The target was the isochorismatase hydrolase from Staphylothermus, possibly just one domain of it. The site lay where a helical surface met neighboring loops, with exposed hydrophobic side chains flanked by basic ones.

The target sequence was: MMIKLVDEKDLVLIVIDLQEKLLKIISDKEKLVENNKILIRFLSRIKAPIIATKQVKLGDINGDIAKELTGSKIIEKETFSCFRNKEFMDTIRMMNRKTLLITGIETHICVLQTAIDALNLGYRVIIPYDAVSSQIKSDHEYALQYLRSKGAEILPTESIIYAIMESSKHALFREVLNLIKERRKLYS

The starting design, a 63-residue minibinder, was: SPKSREELEELLAELKKNLKIAKRKLRKLIKEGADQSDIDFQQNVVDIKKETIRDTRRELRAM

This is the structural model for those sequences.
């Protein structure tokens, strides 16, 4: 079975609960935030829809993330799965797209439950493993392993961006190279 | 790659089977008095599967 490319016209980015109170307990916060900034900026540039969520009582979304989300819908929720929130469900259905790119925190709670609901609803689910996180590394790793076993596609942020572009002839190729350069500084 | 006619027909058959299963689950949740949020979610599963079938049929007609 051949691996399908990501169709930029069939894609929605979901950014889950990147709030400062949660981020304080994340050991890889800087890499997590940078990978999310890159994804949000790239998806905005290709005009893919972006939905962010925030969990009630956990305060503001991180300032750098909030800046990138300017003009995007931000939905406050009490549920762990985004799909159990009516406004979120209605918003996603109105977009009429079949592929969900799911990011945010925590991998083993809100991300996990949202991804499972998405798969049960019949969406294609892609998760950049370096744009999701948990306080405890093994909770994150086992959640990703479980999600993969259920049909989610687990890939690096860079792989997803390059799969969307398909070619160095893409109009945004030079911009992506600059974004990747900034990202890689956190890994050297 | 775009799906072939045969691949779309196989997809459509699988979608119809899965819709039947989803409808049966919805009826069971209602009969058992499950929490309203679970019933509502399963109703959305059924509705989205119906929409996907309509989209797949539209794609087949366009071939």
């Amino acid at each position: 079975m051949m691996i399908k490319l990501v169709d930029e016209k069939d894609l929605v980015l979901i950014v889950i609960d990147l709030q400062e109170k949660l981020l304080k307990i994340i050991s890889d916060k800087e890499k997590l935030v940078e990978n999310n900034k890159i994804l949000i900026r790239f998806l905005s540039r290709i005009k893919a829809p972006i939905i962010a969520t925030k969990q009630v009582k956990l305060g503001d979304i991180n300032g750098d993330i909030a800046k990138e989300l300017t003009g995007s819908k931000i939905i406050e929720k009490e549920t762990f799965s985004c799909f159990r929130n009516k406004e979120f469900m209605d918003t996603i259905r109105m977009m009429n797209r079949k592929t969900l790119l799911i990011t945010g925190i925590e991998t083993h709670i809100c991300v996990l439950q949202t991804a499972i609901d998405a798969l049960n609803l019949g969406y294609r689910v892609i998760i950049p493993y370096d744009a999701v996180s948990s306080q405890i590394k093994s909770d994150h790793e086992y959640a990703l392993q479980y999600l993969r076993s259920k049909g989610a596609e687990i890939l690096p942020t860079e792989s997803i961006i390059y799969a969307i572009m398909e070619s160095s002839k893409h109009a945004l190729f030079r911009e992506v190279l600059n974004l990747i350069k900034e990202r890689r500084k956190l890994y050297s | 790659s775009p799906k072939s006619r045969e691949e779309l027909e196989e997809l459509l058959a699988e979608l119809k089977k899965n819709l039947k299963i989803a409808k049966r689950k919805l009826r069971k949740l209602i009969k058992e008095g499950a929490d309203q949020s679970d019933i509502d979610f399963q109703q959305n599963v059924v509705d989205i599967k119906k929409e996907t079938i309509r989209d797949t049929r539209r794609e087949l007609r366009a071939m």

Every structure and outcome here came from computational prediction, with no experiment behind it.

The binder began by presenting its second helix. Its F41, V45 and I48 covered the target's L121, while its D38 and E51 formed salt bridges with the target's R84 and R93. Each round mutated the best design so far, the template.

The first round made F41Y/N44M/I48L/E51A. F41 had rested against the target's F83, R84, M89, D117 and L121. N44 had touched M89, I48 had touched L121, and both had joined E51 around R93. Predicted affinity fell. No reliable pose emerged, perhaps because N44's hydrogen bond and E51's salt bridge to R93 were removed together.

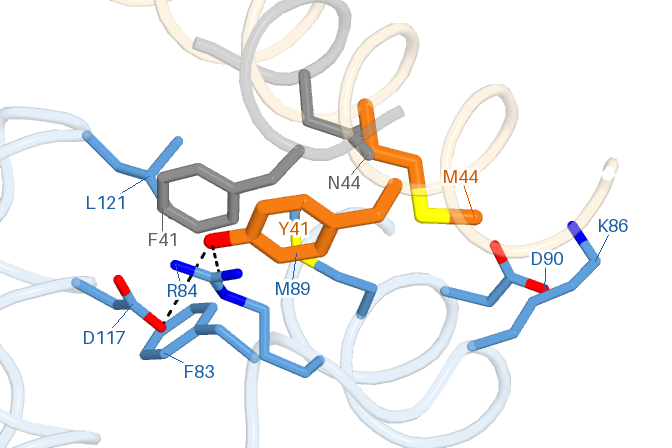
F41Y and N44M near the target's F83, R84, M89 and L121, with old side chains gray, new ones orange and target residues blue. Only one of the repeated predictions is pictured each time, with dashes for its possible hydrogen bonds; the text counts only contacts that most of the models share.

Next came D38P/F41W/I48L/D55N, replacing the partner of the target's R84, both large hydrophobic anchors and an aspartate that grazed the target's K98. The calculation disfavored it, and the binder's placement became uncertain. Proline cannot form a salt bridge, and tryptophan may have been too bulky.

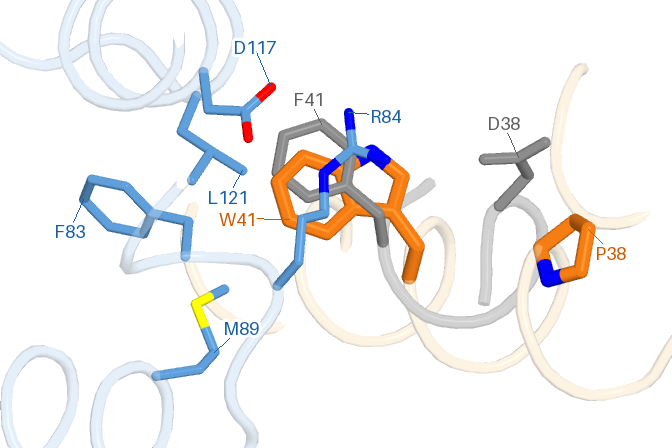
F41W and D38P beside the target's F83, R84, M89 and L121.

In S37W/V45I/I48Y/E51D, only S37 had lacked a steady contact; the others had met the target's L121 or R93. The predicted effect was negative, with no dependable pose. Larger side chains at 45 and 48 may have crowded L121.

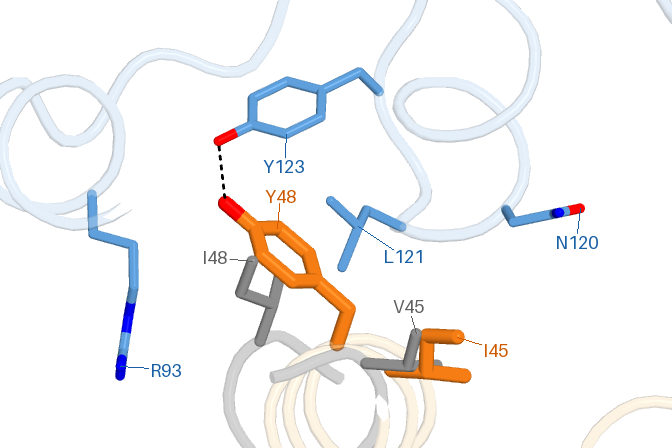
I48Y and V45I near the target's R93, L121 and Y123.

K3A/F41Q/V45L changed a free loop lysine and two residues lying on the target's L121. This was predicted to be damaging. The model could not settle the binder, plausibly because glutamine was a poor substitute for a ring on a largely hydrophobic patch.

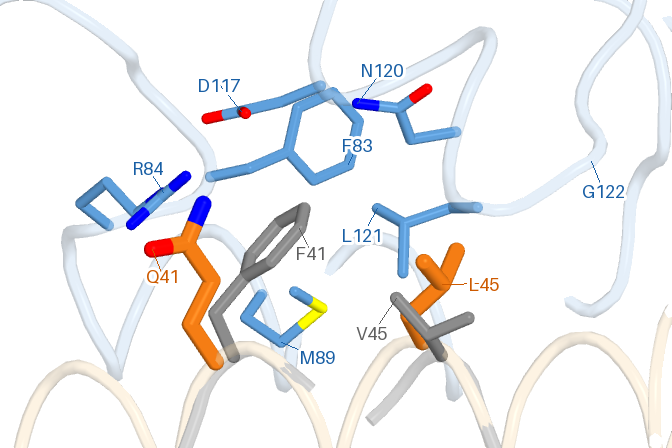
F41Q and V45L, laid onto the template's pose, near the target's F83, M89 and L121.

F41H/D47E/K49R altered the same phenylalanine and two residues that brushed the target's R93 and N120, respectively. Predicted affinity dropped, and the pose was unresolved. The other two mutations kept their charges, casting some suspicion on the smaller, more polar histidine ring.

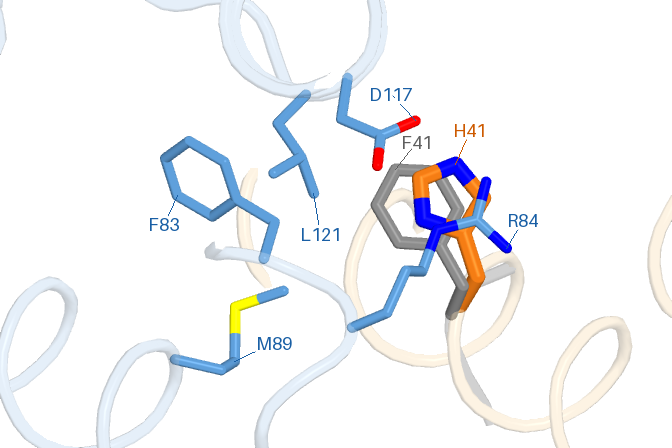
F41H, laid onto the template's pose, among the target's F83, R84, M89 and L121.

F41H/N44H/D47Q combined that histidine with changes to N44, which had hydrogen-bonded to the target's R93, and D47, which had skimmed it. The combination was disfavored by the calculation and gave no trustworthy pose. Histidine at 41 was a shared suspect, though disturbing R93's neighbors could also have mattered.

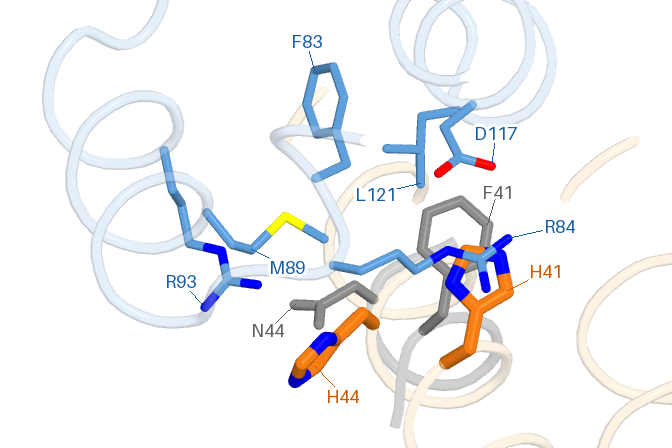
F41H and N44H near the target's M89, R93 and L121.

Then came K3Y/V45A/T52F/R54A. Of the old residues, only V45 had a steady contact, with the target's L121. Predicted affinity rose sharply, and this became the template. F52 packed against the target's K98, G122 and Y123, A45 still met L121, Y3 grazed M2, and A54 stayed free. The binder's K49 gained a hydrogen bond to the L121 backbone, and its D55 settled against K98. The new aromatic contact probably extended the interface while alanine let the helix sit closer, although neither was tested alone.

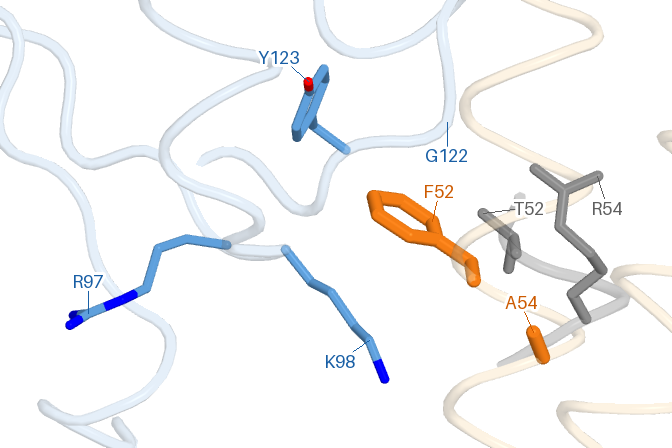
T52F and R54A with the target's R97, K98, G122 and Y123.

L11M/A45V/K49L/F52R followed. L11 had been free, A45 had lain on the target's L121, K49 had bonded to the backbone of N120 and L121, and F52 had occupied its new patch. The predicted effect was strongly negative. The pose shifted: the binder's F41 left D117 and L121 for F83, and its N18 bonded to the N120 backbone. M11 stayed free, V45 and R52 made only glancing contacts, and L49 lay on L121 without hydrogen bonding. Arginine likely suited the basic surroundings of R97 and K98 poorly, and valine may have pushed the helix outward.

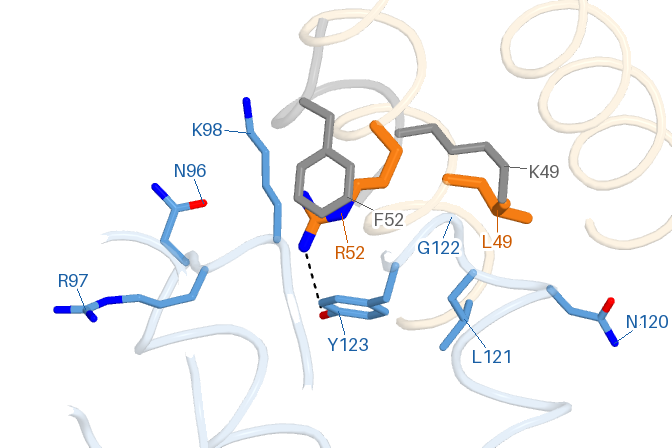
F52R and K49L near the target's R97, K98, L121 and Y123.

L15F/K49Q/E51D changed an unengaged leucine in the first helix, the backbone-binding lysine and the salt-bridge partner of the target's R93. It was predicted to be advantageous and became the template. F15 reached the target's K98, Q49 kept the bond to L121's backbone, and D51 kept the salt bridge. Recruiting the first helix may have helped, as may shedding a positive charge near a basic surface. E51D had also appeared in a disfavored set, so it was no guarantee by itself.

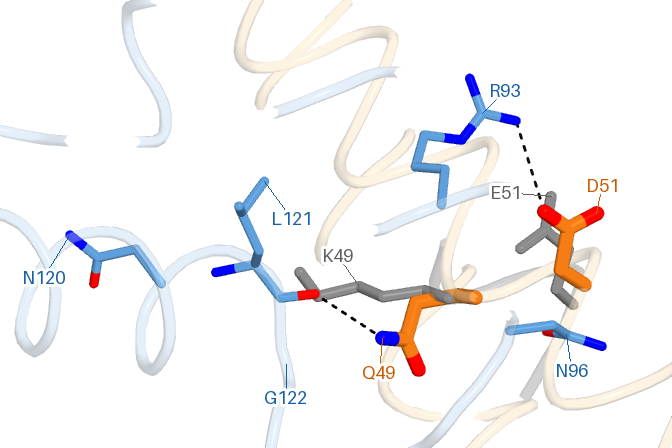
K49Q and E51D with the target's R93, N120 and L121.

In E7D/F41H/I48L, E7 had barely reached the target's K4, while F41 still covered R84, M89, D117 and L121, and I48 lay against R93, L121 and Y123. Predicted affinity fell steeply, leaving no credible pose. Both anchors had changed, and even leucine, an isomer of isoleucine, may have fitted differently.

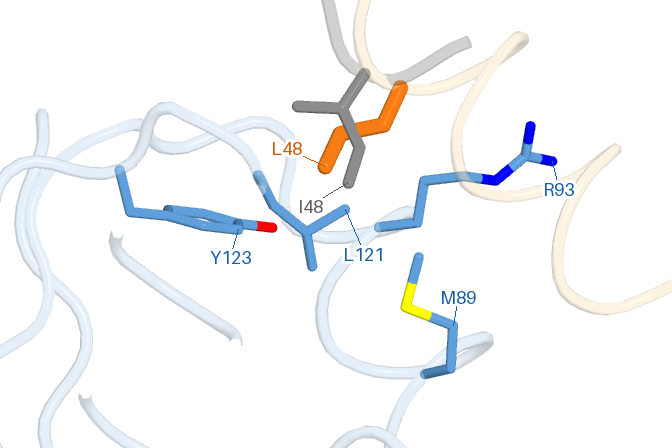
I48L among the target's M89, R93, L121 and Y123.

F41L/Q49E/D55E replaced the anchoring ring, the glutamine bonded to the target's L121, and an aspartate now salt-bridged to its K98. The calculation strongly disfavored this, and the binder found no convincing position. Leucine lacks a flat aromatic face, and glutamate cannot donate a hydrogen bond to a backbone carbonyl; either could have contributed.

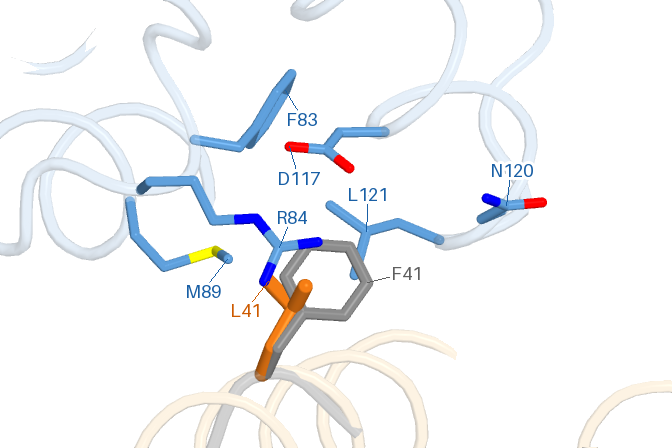
F41L, laid onto the template's pose, near the target's F83, R84, M89 and L121.

E7R/Q49D/T56I changed that glutamine and two residues that just reached the target's K4 and K98. It was predicted to be very damaging. R7 and I56 made no steady contact, and D49 only grazed L121. The binder's F52 gained contact with R97, but its D38 lost the salt bridge to R84. Aspartate, short and lacking a donor, probably could not replace glutamine's backbone bond.

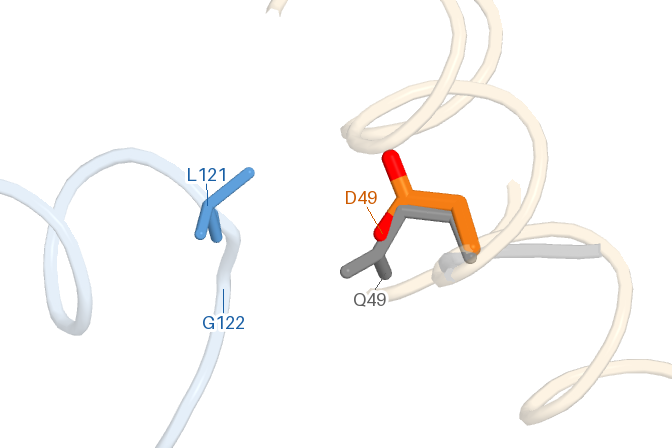
Q49D beside the target's L121 and G122.

For E7D/A45G/D47E/F52E, the old residues had respectively brushed the target's K4, touched L121, salt-bridged to R93, and packed against K98 and Y123. The predicted effect was heavily negative, and no pose could be trusted. Glutamate presumably could not replace the ring's packing, despite the positive charges nearby, and glycine may have loosened the helix.

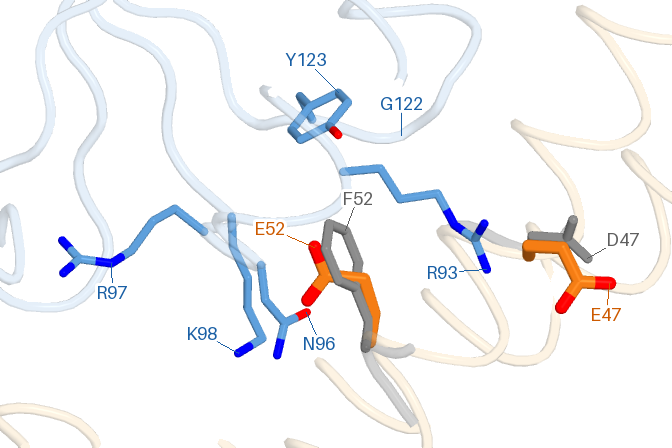
F52E and D47E near the target's R93, R97, K98 and Y123.

L11M/S37D/E59K involved little existing contact: only S37 had touched the target, lightly, at R84. The calculation favored it, making it the template. M11 packed on the target's K98, while D37 made no steady contact. The binder's S1 gained hydrogen bonds to the target's E166, and its Y3 packed on D7. These additions may explain the gain, though M11 had made no contact in its earlier, shifted setting. K59 sat near the like-charged K98, which offered no explanation for an improvement.

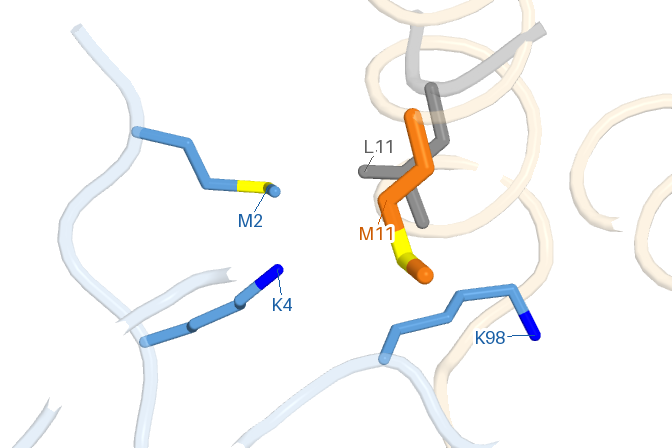
L11M with the target's M2, K4 and K98.

D38P/Q49H/D51S replaced the binder's links to the target's R84, L121 backbone and R93. Predicted affinity fell a long way. P38 made no steady contact, H49 only skimmed L121 and G122, and S51 bonded to N96 instead. The binder's D55 gained packing on K98, but S1 lost E166 and Y3 lost D7. Giving up salt bridges and the backbone bond together was the likely cost.

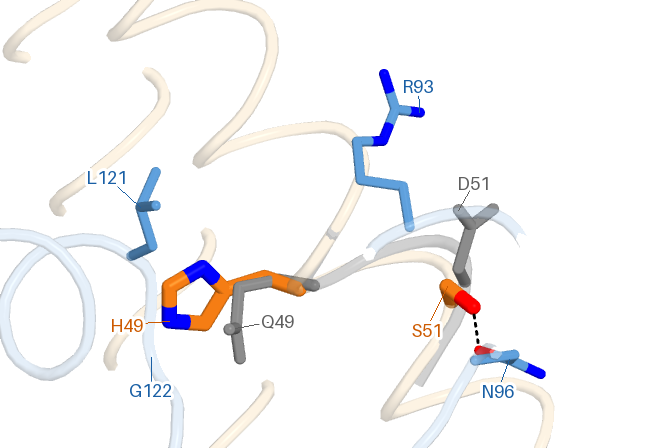
Q49H and D51S near the target's R93, N96, L121 and G122.

The best design therefore carried K3Y/L11M/L15F/S37D/V45A/K49Q/E51D/T52F/R54A/E59K. It had a confidently modelled interface and was strongly favored over the start.

Its sequence was: SPYSREELEEMLAEFKKNLKIAKRKLRKLIKEGADQDDIDFQQNAVDIQKDFIADTRRKLRAM

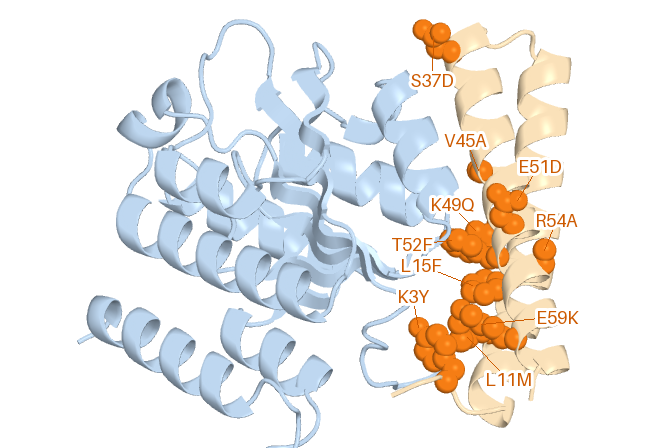
The final complex, with the target pale blue, the binder pale orange and side chains that differ from the start as orange spheres.

Since mutations always came in groups, the lessons for single positions remained inferences. The predictions favored a hydrophobic core around the target's L121: phenylalanine at binder position 41, a small alanine at 45 and isoleucine at 48, extended by phenylalanine at 52 against the target's R97, K98 and Y123. Around it, they favored acids at 38, 47, 51 and 55 facing the target's R84, R93 and K98, with asparagine at 44 also holding R93, and a donor such as glutamine at 49 reaching the L121 backbone. Methionine at 11 and phenylalanine at 15 added packing on K98, and the binder's N-terminal loop reached the target's D7, D10 and E166. They disfavored every set that replaced F41 or I48, put glycine or anything larger than alanine at 45, placed a charge at 52, or gave up the backbone bond at 49 or the salt bridges to R84 and R93.